# Reading an Antibody Interface on the DUF1659 Domain-Containing Protein

Target, the DUF1659 domain-containing protein from Rummeliibacillus (possibly one domain of it): MATKTFEKGTLRIKFSTGVNTQGQMIEKTKAFQNVARDAQVENLAAVGTALASLFAHEWIGTGILMQESIQQ

Starting binder, an antibody VH (H:) and VL (L:), each numbered sequentially: VH: EVQLVESGGGLVQPGGSLRLSCAASGFTSDINFIHWVRQAPGKGLEWVASIVPPAFITSYADSVKGRFTISADTSKNTAYLQMNSLRAEDTAVYYCARADLYPPSDGDYRRIIRRDYWGQGTLVTVSS VL: DIQMTQSPSSLSASVGDRVTITCRASQSSSYYLAWYQQKPGKAPKLLIYSDSTLQSGVPSRFSGSRSGTDFTLTISSLQPEDFATYYCQQNDGLSWTFGQGTKVEIK

In silico complex, binder last:
Amino acid sequence: MATKTFEKGTLRIKFSTGVNTQGQMIEKTKAFQNVARDAQVENLAAVGTALASLFAHEWIGTGILMQESIQQ
Amino acid sequence: EVQLVESGGGLVQPGGSLRLSCAASGFTSDINFIHWVRQAPGKGLEWVASIVPPAFITSYADSVKGRFTISADTSKNTAYLQMNSLRAEDTAVYYCARADLYPPSDGDYRRIIRRDYWGQGTLVTVSS
Amino acid sequence: DIQMTQSPSSLSASVGDRVTITCRASQSSSYYLAWYQQKPGKAPKLLIYSDSTLQSGVPSRFSGSRSGTDFTLTISSLQPEDFATYYCQQNDGLSWTFGQGTKVEIK
Repeated sequence: MATKTFEKGTLRIKFSTGVNTQGQMIEKTKAFQNVARDAQVENLAAVGTALASLFAHEWIGTGILMQESIQQ
Repeated sequence: EVQLVESGGGLVQPGGSLRLSCAASGFTSDINFIHWVRQAPGKGLEWVASIVPPAFITSYADSVKGRFTISADTSKNTAYLQMNSLRAEDTAVYYCARADLYPPSDGDYRRIIRRDYWGQGTLVTVSS
Repeated sequence: DIQMTQSPSSLSASVGDRVTITCRASQSSSYYLAWYQQKPGKAPKLLIYSDSTLQSGVPSRFSGSRSGTDFTLTISSLQPEDFATYYCQQNDGLSWTFGQGTKVEIK
């Protein structure tokens, strides 16, 4: 019987630093480690807004990346 | 009334440990950053560690990684700095600083209001 | 990591002078810069955040600006109470970097 094991969570802030020579948006991401498995999405969104307030560039969005392993 | 009160400083021998506390009261923002900033006698400001209590995200200066741990107990509105393996160069006044953030109701983060609060500092002396 | 080079390290000026303090980031930064004032024996006080936004209660003679990797704090008409050390502070999210400080002395 296979199970999933939480390994790590990452909060990611995306923002735009401009446009390249082909007219495509240049995206940059700042990653913040140690997000808990059960972190509430409302808290993560609020923290994302707070962290975005530190950037001098256009905020695109806040995301999470959750890594898990499969145990057999 | 808004207050930050640091405690836990003192004299300790090299290799020893101390735990600093930063007790906060009178705050209304759900979104806040908490920092420890130190200042050695006659020197400039040096950032030590940060925590974002709602998500428990932490960051540390290279000079303290592996020796210091920042934490928070949101039920007590208190942040902590556990300092282990102390060295003479850790001698400083340690300030607790809190930045409260107030996003506008329309969600325009560019108009976020920030309010800073600093404690008066607690002296840590690491000496034989 | 971004290094902040603050200049000058000290200056003397007369009441009424326009004073300019500069911080230069070692590379282009996506983050806002803050300015702090510290008087002897006191905790630092935030003057300006988000490059140019004055903290509540800060006199309008203080202003901040950004041009590329150069950040400037200006005191338009220096007052006797402005004797202090000024620090710029850049961050990389939660990782802060302070400039080495500028001590302002009133002649």

Every structure and every binding outcome below was computed by structure prediction; none was measured.

## First positions in CDR-H1, CDR-L1, CDR-H3 and CDR-H2

Step 1 paired H:F33L in CDR-H1 with L:S29T in CDR-L1. The binder bearing H:F33L/L:S29T was predicted to perform about like the incumbent, the best design so far, which therefore stayed unchanged. H:F33 had packed against target A50, L51 and L54, while L:S29 had only grazed target H57. Neither replacement kept a steady contact, and L:Y32 lost its packing on target S53. The contacts don't explain why so much could go at so little predicted cost.

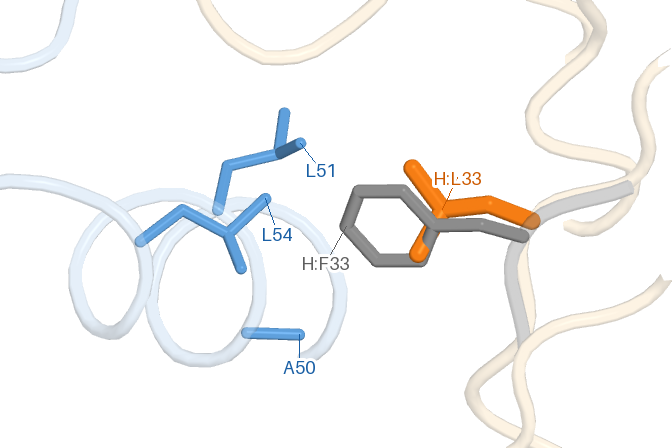
H:F33L with target A50, L51 and L54; the old side chain is gray, the new one orange and the target's residues blue. In every panel, a dashed line is a polar contact in that particular model; the description keeps to bonds found in a majority of the models.

Step 2 was H:P103V, in CDR-H3. The binder with H:P103V was expected to bind the target about as avidly as the incumbent, and the swap was not carried forward. H:P103 had made no steady contact with the target, whereas V103 packed on target T49. Elsewhere H:F56 gained packing on target A36, H:I57 on target V35, and H:T58 a hydrogen bond to target N34, while H:F33 let go of target L54. The lesson is modest: a longer list of contacts did not bring a better predicted rank.

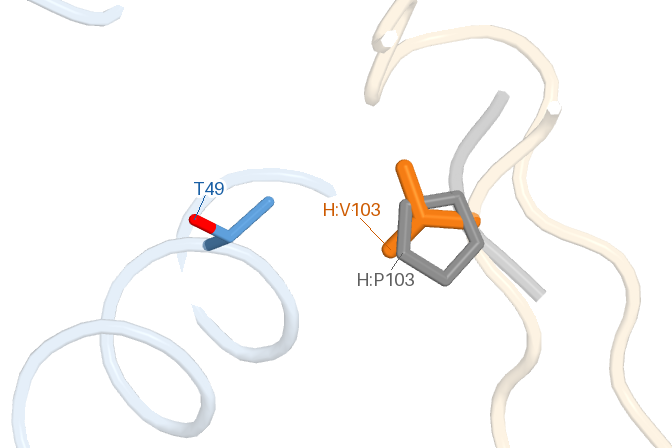
H:P103V with target T49.

Step 3 was H:F56G, in CDR-H2. Following H:F56G, this binder was predicted to bind the target more tightly, and G56 was carried forward. The phenylalanine had made only a glancing contact with target N34. The glycine, with no side chain at all, formed a backbone hydrogen bond to that same N34. Next to it, H:A55 gained a backbone-to-backbone hydrogen bond with target A36, and H:I57 now packed on target Q33 and V35. L:Y31 lost its packing on target L54. A likely reason is that removing a bulky, little-used ring let the loop's backbone come close to the target.

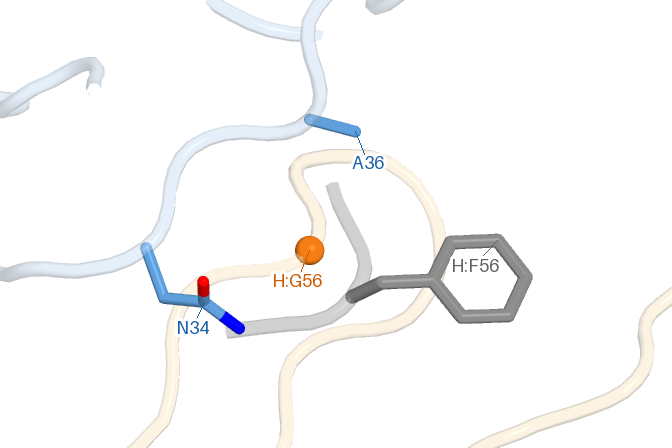
H:F56G with target N34 and A36.

## The CDR-H3 contacts

Step 4 was H:I112L. For the H:I112L variant, the interface with the target was predicted to bind worse, so I112 stayed. The isoleucine had packed on target A50 and S53; the leucine only skimmed target T49 and S53. H:I31 and H:Y109 picked up some packing, but CDR-H2 lost its backbone hydrogen bonds from H:A55 to target A36 and from H:T58 to target Q33, along with the packing of H:I57 on Q33. Both side chains are greasy and equal in size, so the difference probably lay in their branching.

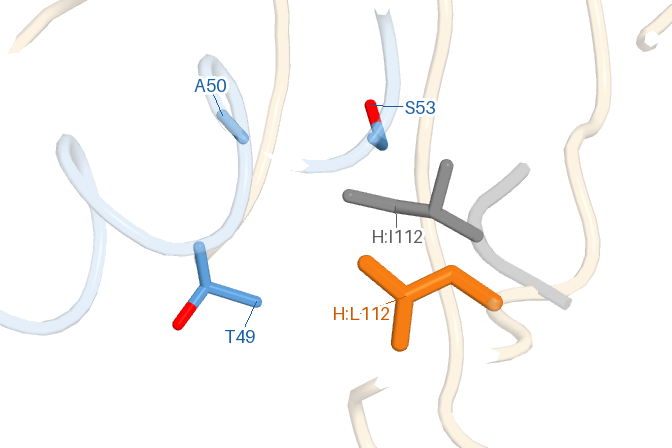
H:I112L with target T49, A50 and S53.

Step 5 was H:Y109K. The binder bearing H:Y109K was predicted to underperform the incumbent, which kept its tyrosine. H:Y109 had packed on target A52, S53 and W59, and its side chain had hydrogen-bonded to the backbone of W59. The lysine held no steady contact. H:I112 also lost target A50, and H:I57 and H:T58 lost their contacts with target Q33. A charged, flexible lysine was probably a poor replacement for an aromatic ring beside a tryptophan.

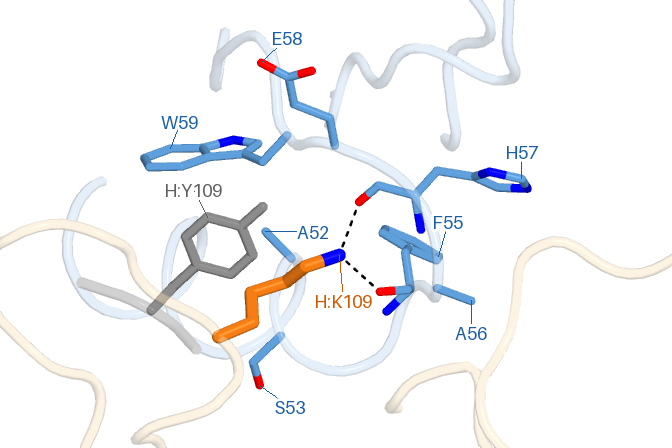
H:Y109K with target A52, S53, F55, A56, H57, E58 and W59.

Step 6 was H:L101F. The binder with H:L101F was expected to bind the target more avidly than the incumbent, and F101 was carried forward. Leucine had packed on target A50 alone; phenylalanine packed on A50 and also on target L54. The larger greasy side chain probably covered more of the greasy surface there.

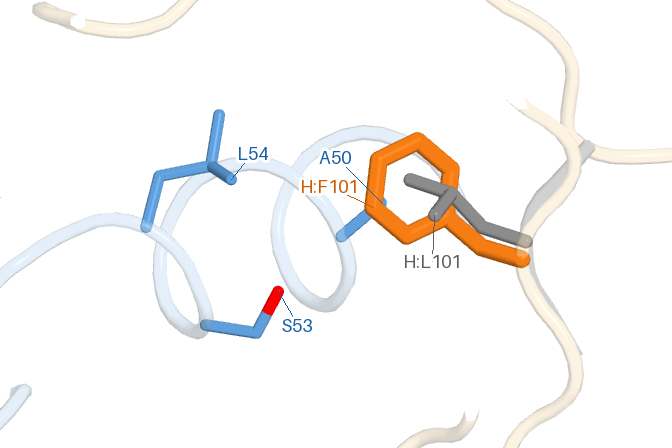
H:L101F with target A50, S53 and L54.

Step 7 was H:I112L again, now alongside G56 and F101. Following H:I112L, this binder was predicted to bind the target less tightly, and I112 stayed once more. This time the leucine did pack, on target T49 and A50, but not on S53. H:Y109 lost its packing on target W59, and H:I57 and H:T58 again lost target Q33. The same swap ranked worse in two backgrounds, which strengthens the inference that the shape of the side chain mattered here, not just its greasiness.

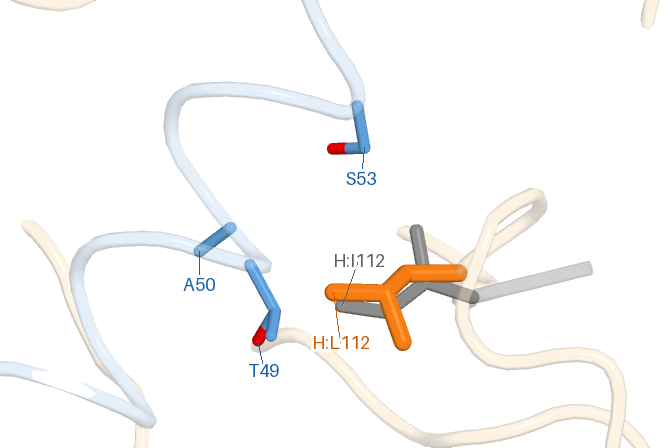
H:I112L, in the updated design, with target T49, A50 and S53.

## Aromatic and small residues in CDR-L1 and CDR-H1

Step 8 was L:Y32W, in CDR-L1. For the L:Y32W variant, the interface with the target was predicted to bind about the same, and the tyrosine stayed. L:Y32 had packed on target S53, L54, F55 and A56, with a backbone-to-backbone hydrogen bond to L54. The tryptophan kept that bond and the packing on L54, F55 and A56, and its side chain added hydrogen bonds to the backbone of S53 and F55. L:S30 lost its packing on target H57. Both are large aromatics with some polarity, which may be why one stood in for the other.

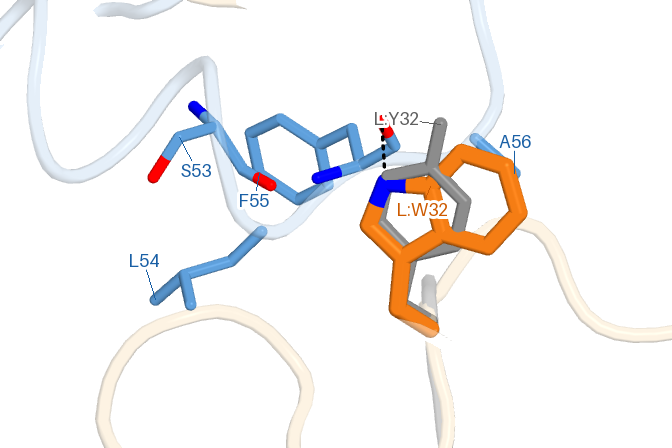
L:Y32W with target S53, L54, F55 and A56.

Step 9 was H:F33W, in CDR-H1. The binder bearing H:F33W was predicted to underperform the incumbent, so F33 stayed. The tryptophan packed on target A50 and L51 just as the phenylalanine had. The losses were elsewhere: H:F101 let go of target L54, and H:I57 and H:T58 let go of target Q33. The bulkier ring may have disturbed its surroundings, though its own contacts don't show it.

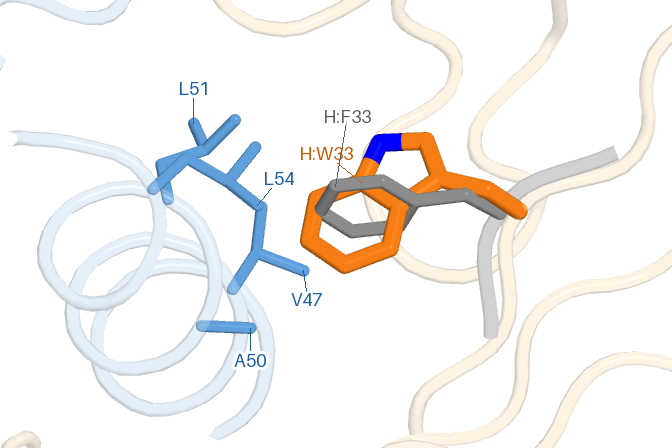
H:F33W with target V47, A50, L51 and L54.

Step 10 was H:F33V, at the same position. The binder with H:F33V was expected to bind the target less avidly than the incumbent, and F33 stayed again. The valine kept no steady contact with the target, probably because it was too small to reach. H:Y109 gained a side-chain hydrogen bond to the backbone of target H57 and H:I112 gained packing on target T49, but the CDR-H2 contacts with target Q33 were lost, as was the packing of L:S30 on H57.

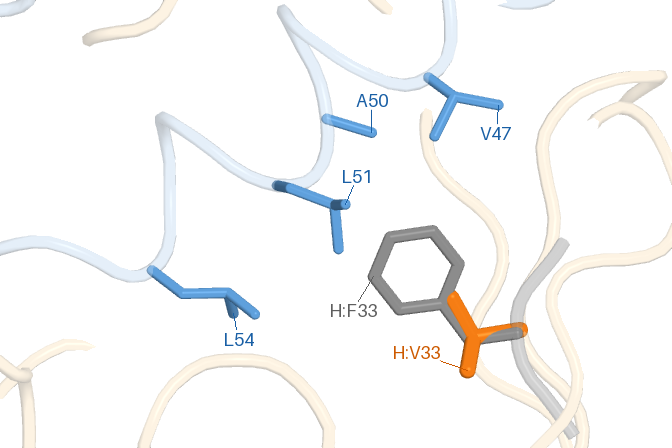
H:F33V with target V47, A50, L51 and L54.

Step 11 paired L:S30G with L:Y31G, neighbors in CDR-L1. Following L:S30G/L:Y31G, this binder was predicted to bind the target more tightly, and both glycines were carried forward. L:S30 had bonded to and packed on target H57, and L:Y31 had packed on target F55. Those side-chain contacts went, leaving G31 with only a slight touch on target L54 and F55. The backbone-to-backbone hydrogen bond between position 30 and target A56 survived. L:N91 gained a side-chain hydrogen bond to the backbone of L54, and H:G56 regained its backbone bond to target N34. Perhaps the smaller residues let the loops settle better, but the two swaps were never separated.

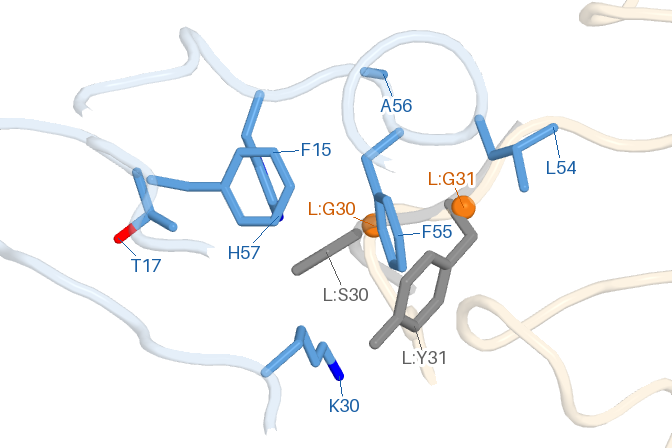
L:S30G/L:Y31G with target F15, T17, K30, L54, F55, A56 and H57.

## Pairings across CDR-H3, CDR-L3 and CDR-H1

Step 12 paired H:Y109V in CDR-H3 with L:D92F in CDR-L3. For the H:Y109V/L:D92F variant, the interface with the target was predicted to bind worse, and neither swap was kept. V109 still packed on target A52 and W59, and added T49 and S53, but it lost the tyrosine's hydrogen bond to the backbone of W59. L:D92 had formed a salt bridge with target K30; F92 packed on that lysine instead. H:G56, H:I57 and H:T58 also lost contacts with target N34 and Q33. Losing the pairing of opposite charges is a plausible cause, but this step alone cannot assign blame.

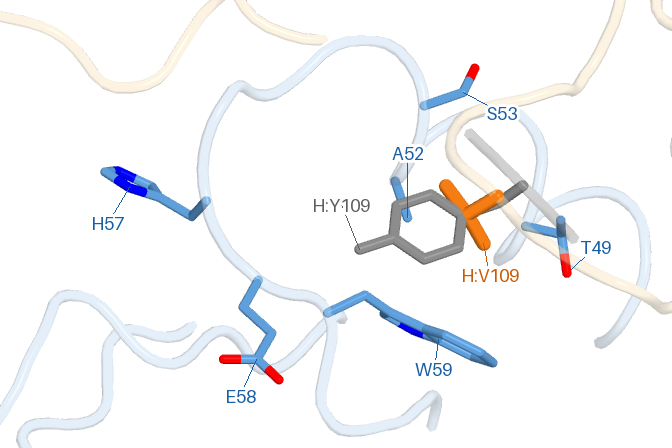
H:Y109V with target T49, A52, S53, H57, E58 and W59.

Step 13 paired H:I31D in CDR-H1 with L:G93Y in CDR-L3. The binder bearing H:I31D/L:G93Y was predicted to underperform the incumbent, and both positions stayed as they were. D31 still packed on target A46, as I31 had. Y93 packed on target F15, K30, F32 and F55, where the glycine had offered only light touches. Meanwhile H:G56 lost its bond to target N34, and H:I57 lost target L11 and Q33. A charged aspartate against a greasy alanine was probably unfavorable, but the pair leaves the share of each swap unknown.

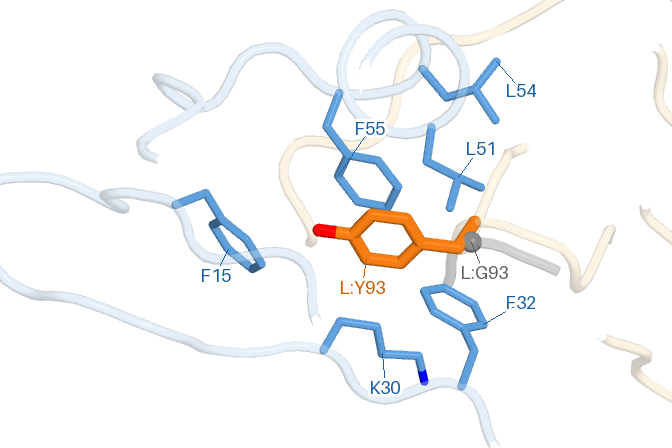
L:G93Y with target F15, K30, F32, L51, L54 and F55.

## CDR-H2 and its partners in CDR-L3

Step 14 paired H:G56Y with H:I57T, both in CDR-H2. The binder with H:G56Y/H:I57T was expected to bind the target far less avidly than the incumbent, which kept G56 and I57. Y56 made no steady contact and the backbone bond to target N34 was gone. I57 had packed on target L11, F32, Q33 and V35; T57 kept only F32. The whole binder shifted on the target, and H:A55 lost its backbone bond to A36. The smaller, more polar threonine probably gave up greasy contact, while the tyrosine restored bulk where glycine had been favored. The two effects cannot be separated.

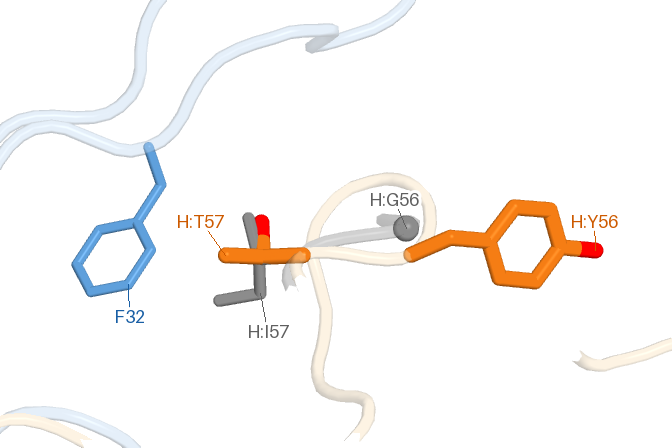
H:G56Y/H:I57T with target F32, the old binder laid onto the new pose.

Step 15 paired H:A55M in CDR-H2 with L:N91M in CDR-L3. Following H:A55M/L:N91M, this binder was predicted to bind the target far less tightly, and neither swap was kept. M55 kept the backbone bond to target A36 and gained packing on A39, N43, L44 and V47. M91 packed on target L54 but could not replace the asparagine's side-chain hydrogen bond to the backbone there. H:P54 lost target N43, H:G56 lost N34 and H:I57 lost Q33. Losing the polar asparagine may have hurt, but the contacts don't account for so large a drop.

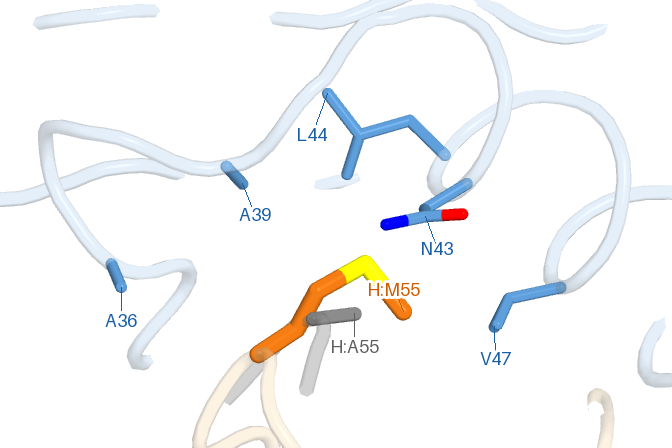
H:A55M with target A36, A39, N43, L44 and V47.

Step 16 was L:D92Y, in CDR-L3. For the L:D92Y variant, the interface with the target was predicted to bind worse, so the aspartate stayed. Its salt bridge with target K30 gave way to faint contact with K30 and F55. L:N91 lost its bond to the backbone of target L54, and H:G56 and H:I57 lost N34 and Q33. With no partner swap to share the blame, the likeliest reason was the loss of a negative charge facing a positive one.

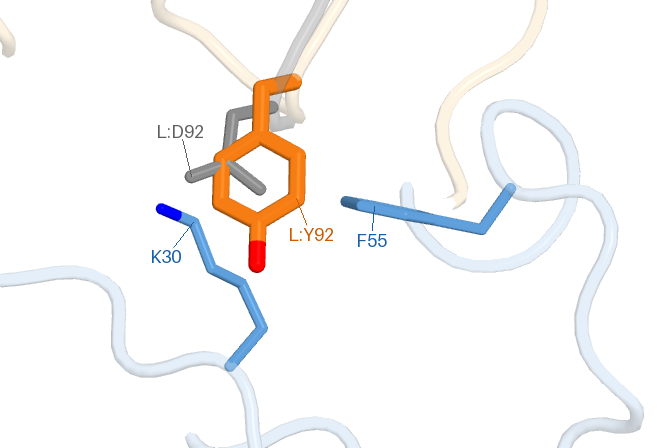
L:D92Y with target K30 and F55.

Step 17 paired H:A55V with H:T58L, both in CDR-H2. The binder bearing H:A55V/H:T58L was predicted to outperform the incumbent, and both swaps were carried forward. V55 kept the backbone bond to target A36 and packed on A39, N43, L44 and V47, which A55 had not done. L58 kept the backbone bond to target Q33 and added packing on N34. H:F33 also gained packing on V47. More greasy surface, with the backbone bonds intact, probably helped, though the share of each swap is unknown.

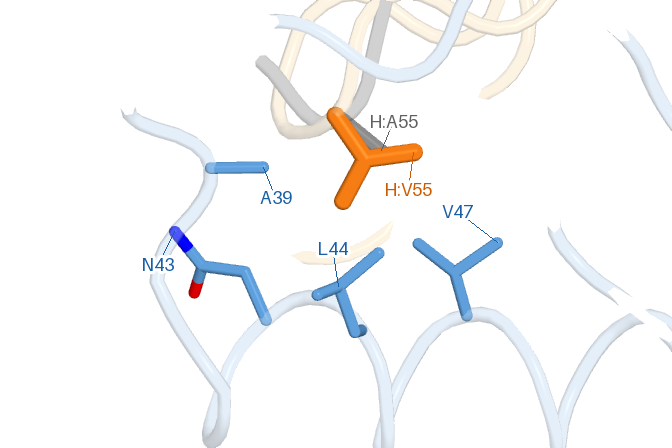
H:A55V with target A39, N43, L44 and V47.

## CDR-H3 beside target W59

Step 18 was H:Y109L. The binder with H:Y109L was expected to bind the target about as avidly as the incumbent, and Y109 stayed. The leucine packed on target T49, A52 and W59 but lost the tyrosine's hydrogen bond to the backbone of W59, and H:I112 lost target A50. Greasy packing probably made up for the missing bond.

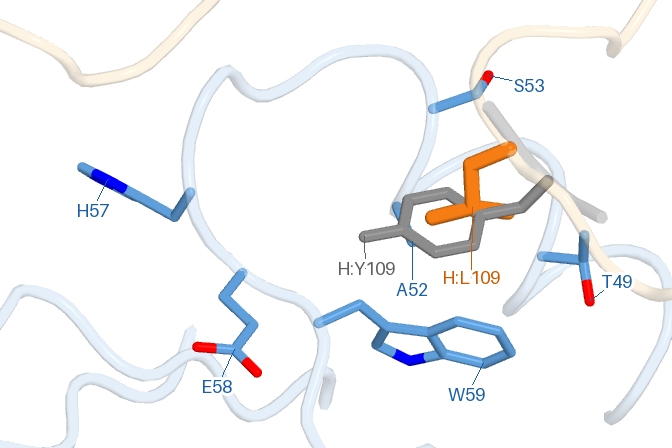
H:Y109L with target T49, A52, S53, H57, E58 and W59.

## The final design

The overall best was the design from step 17, carrying H:F56G, H:L101F, L:S30G/L:Y31G and H:A55V/H:T58L. It was predicted to bind far better than the starting binder.

Final binder, VH and VL: VH: EVQLVESGGGLVQPGGSLRLSCAASGFTSDINFIHWVRQAPGKGLEWVASIVPPVGILSYADSVKGRFTISADTSKNTAYLQMNSLRAEDTAVYYCARADFYPPSDGDYRRIIRRDYWGQGTLVTVSS VL: DIQMTQSPSSLSASVGDRVTITCRASQSSGGYLAWYQQKPGKAPKLLIYSDSTLQSGVPSRFSGSRSGTDFTLTISSLQPEDFATYYCQQNDGLSWTFGQGTKVEIK

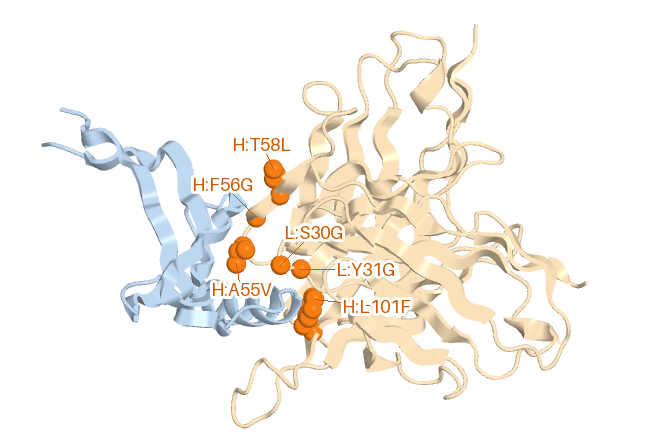
The whole final complex, with the target pale blue, the binder pale orange, and the side chains that differ from the start shown as orange spheres.

## What this target wants from a binder

The predictions favored a greasy heavy-chain surface against the target's helices. At H:101, phenylalanine was favored over leucine. At H:112, isoleucine was favored over leucine both times. At H:33, phenylalanine was favored over tryptophan and valine; leucine ranked level, but in an earlier design and beside a second swap. At H:109, tyrosine and leucine ranked alike and lysine worse, so bulk and greasiness seemed to matter more than the hydrogen bond. Valine there also ranked worse, but only alongside L:D92F.

CDR-H2 was favored when its backbone lay close to target N34, Q33 and A36. That argues for glycine at H:56 and, more tentatively, for isoleucine at H:57, valine at H:55 and leucine at H:58, since those three were tested only in pairs. H:I57 lost its packing on target Q33 in every variant that ranked worse, a useful warning sign, though not proof of cause.

On the light chain, the predictions favored an aspartate at L:92 facing target K30, a large aromatic at L:32, and small residues at L:30 and L:31, these last two tested only together. Asparagine at L:91 looked worth keeping, with less certainty.

What to avoid, on these predictions, is lysine at H:109, bulk at H:56, and the loss of negative charge at L:92. New contacts alone were a poor guide: several variants gained packing and still ranked no better, or worse.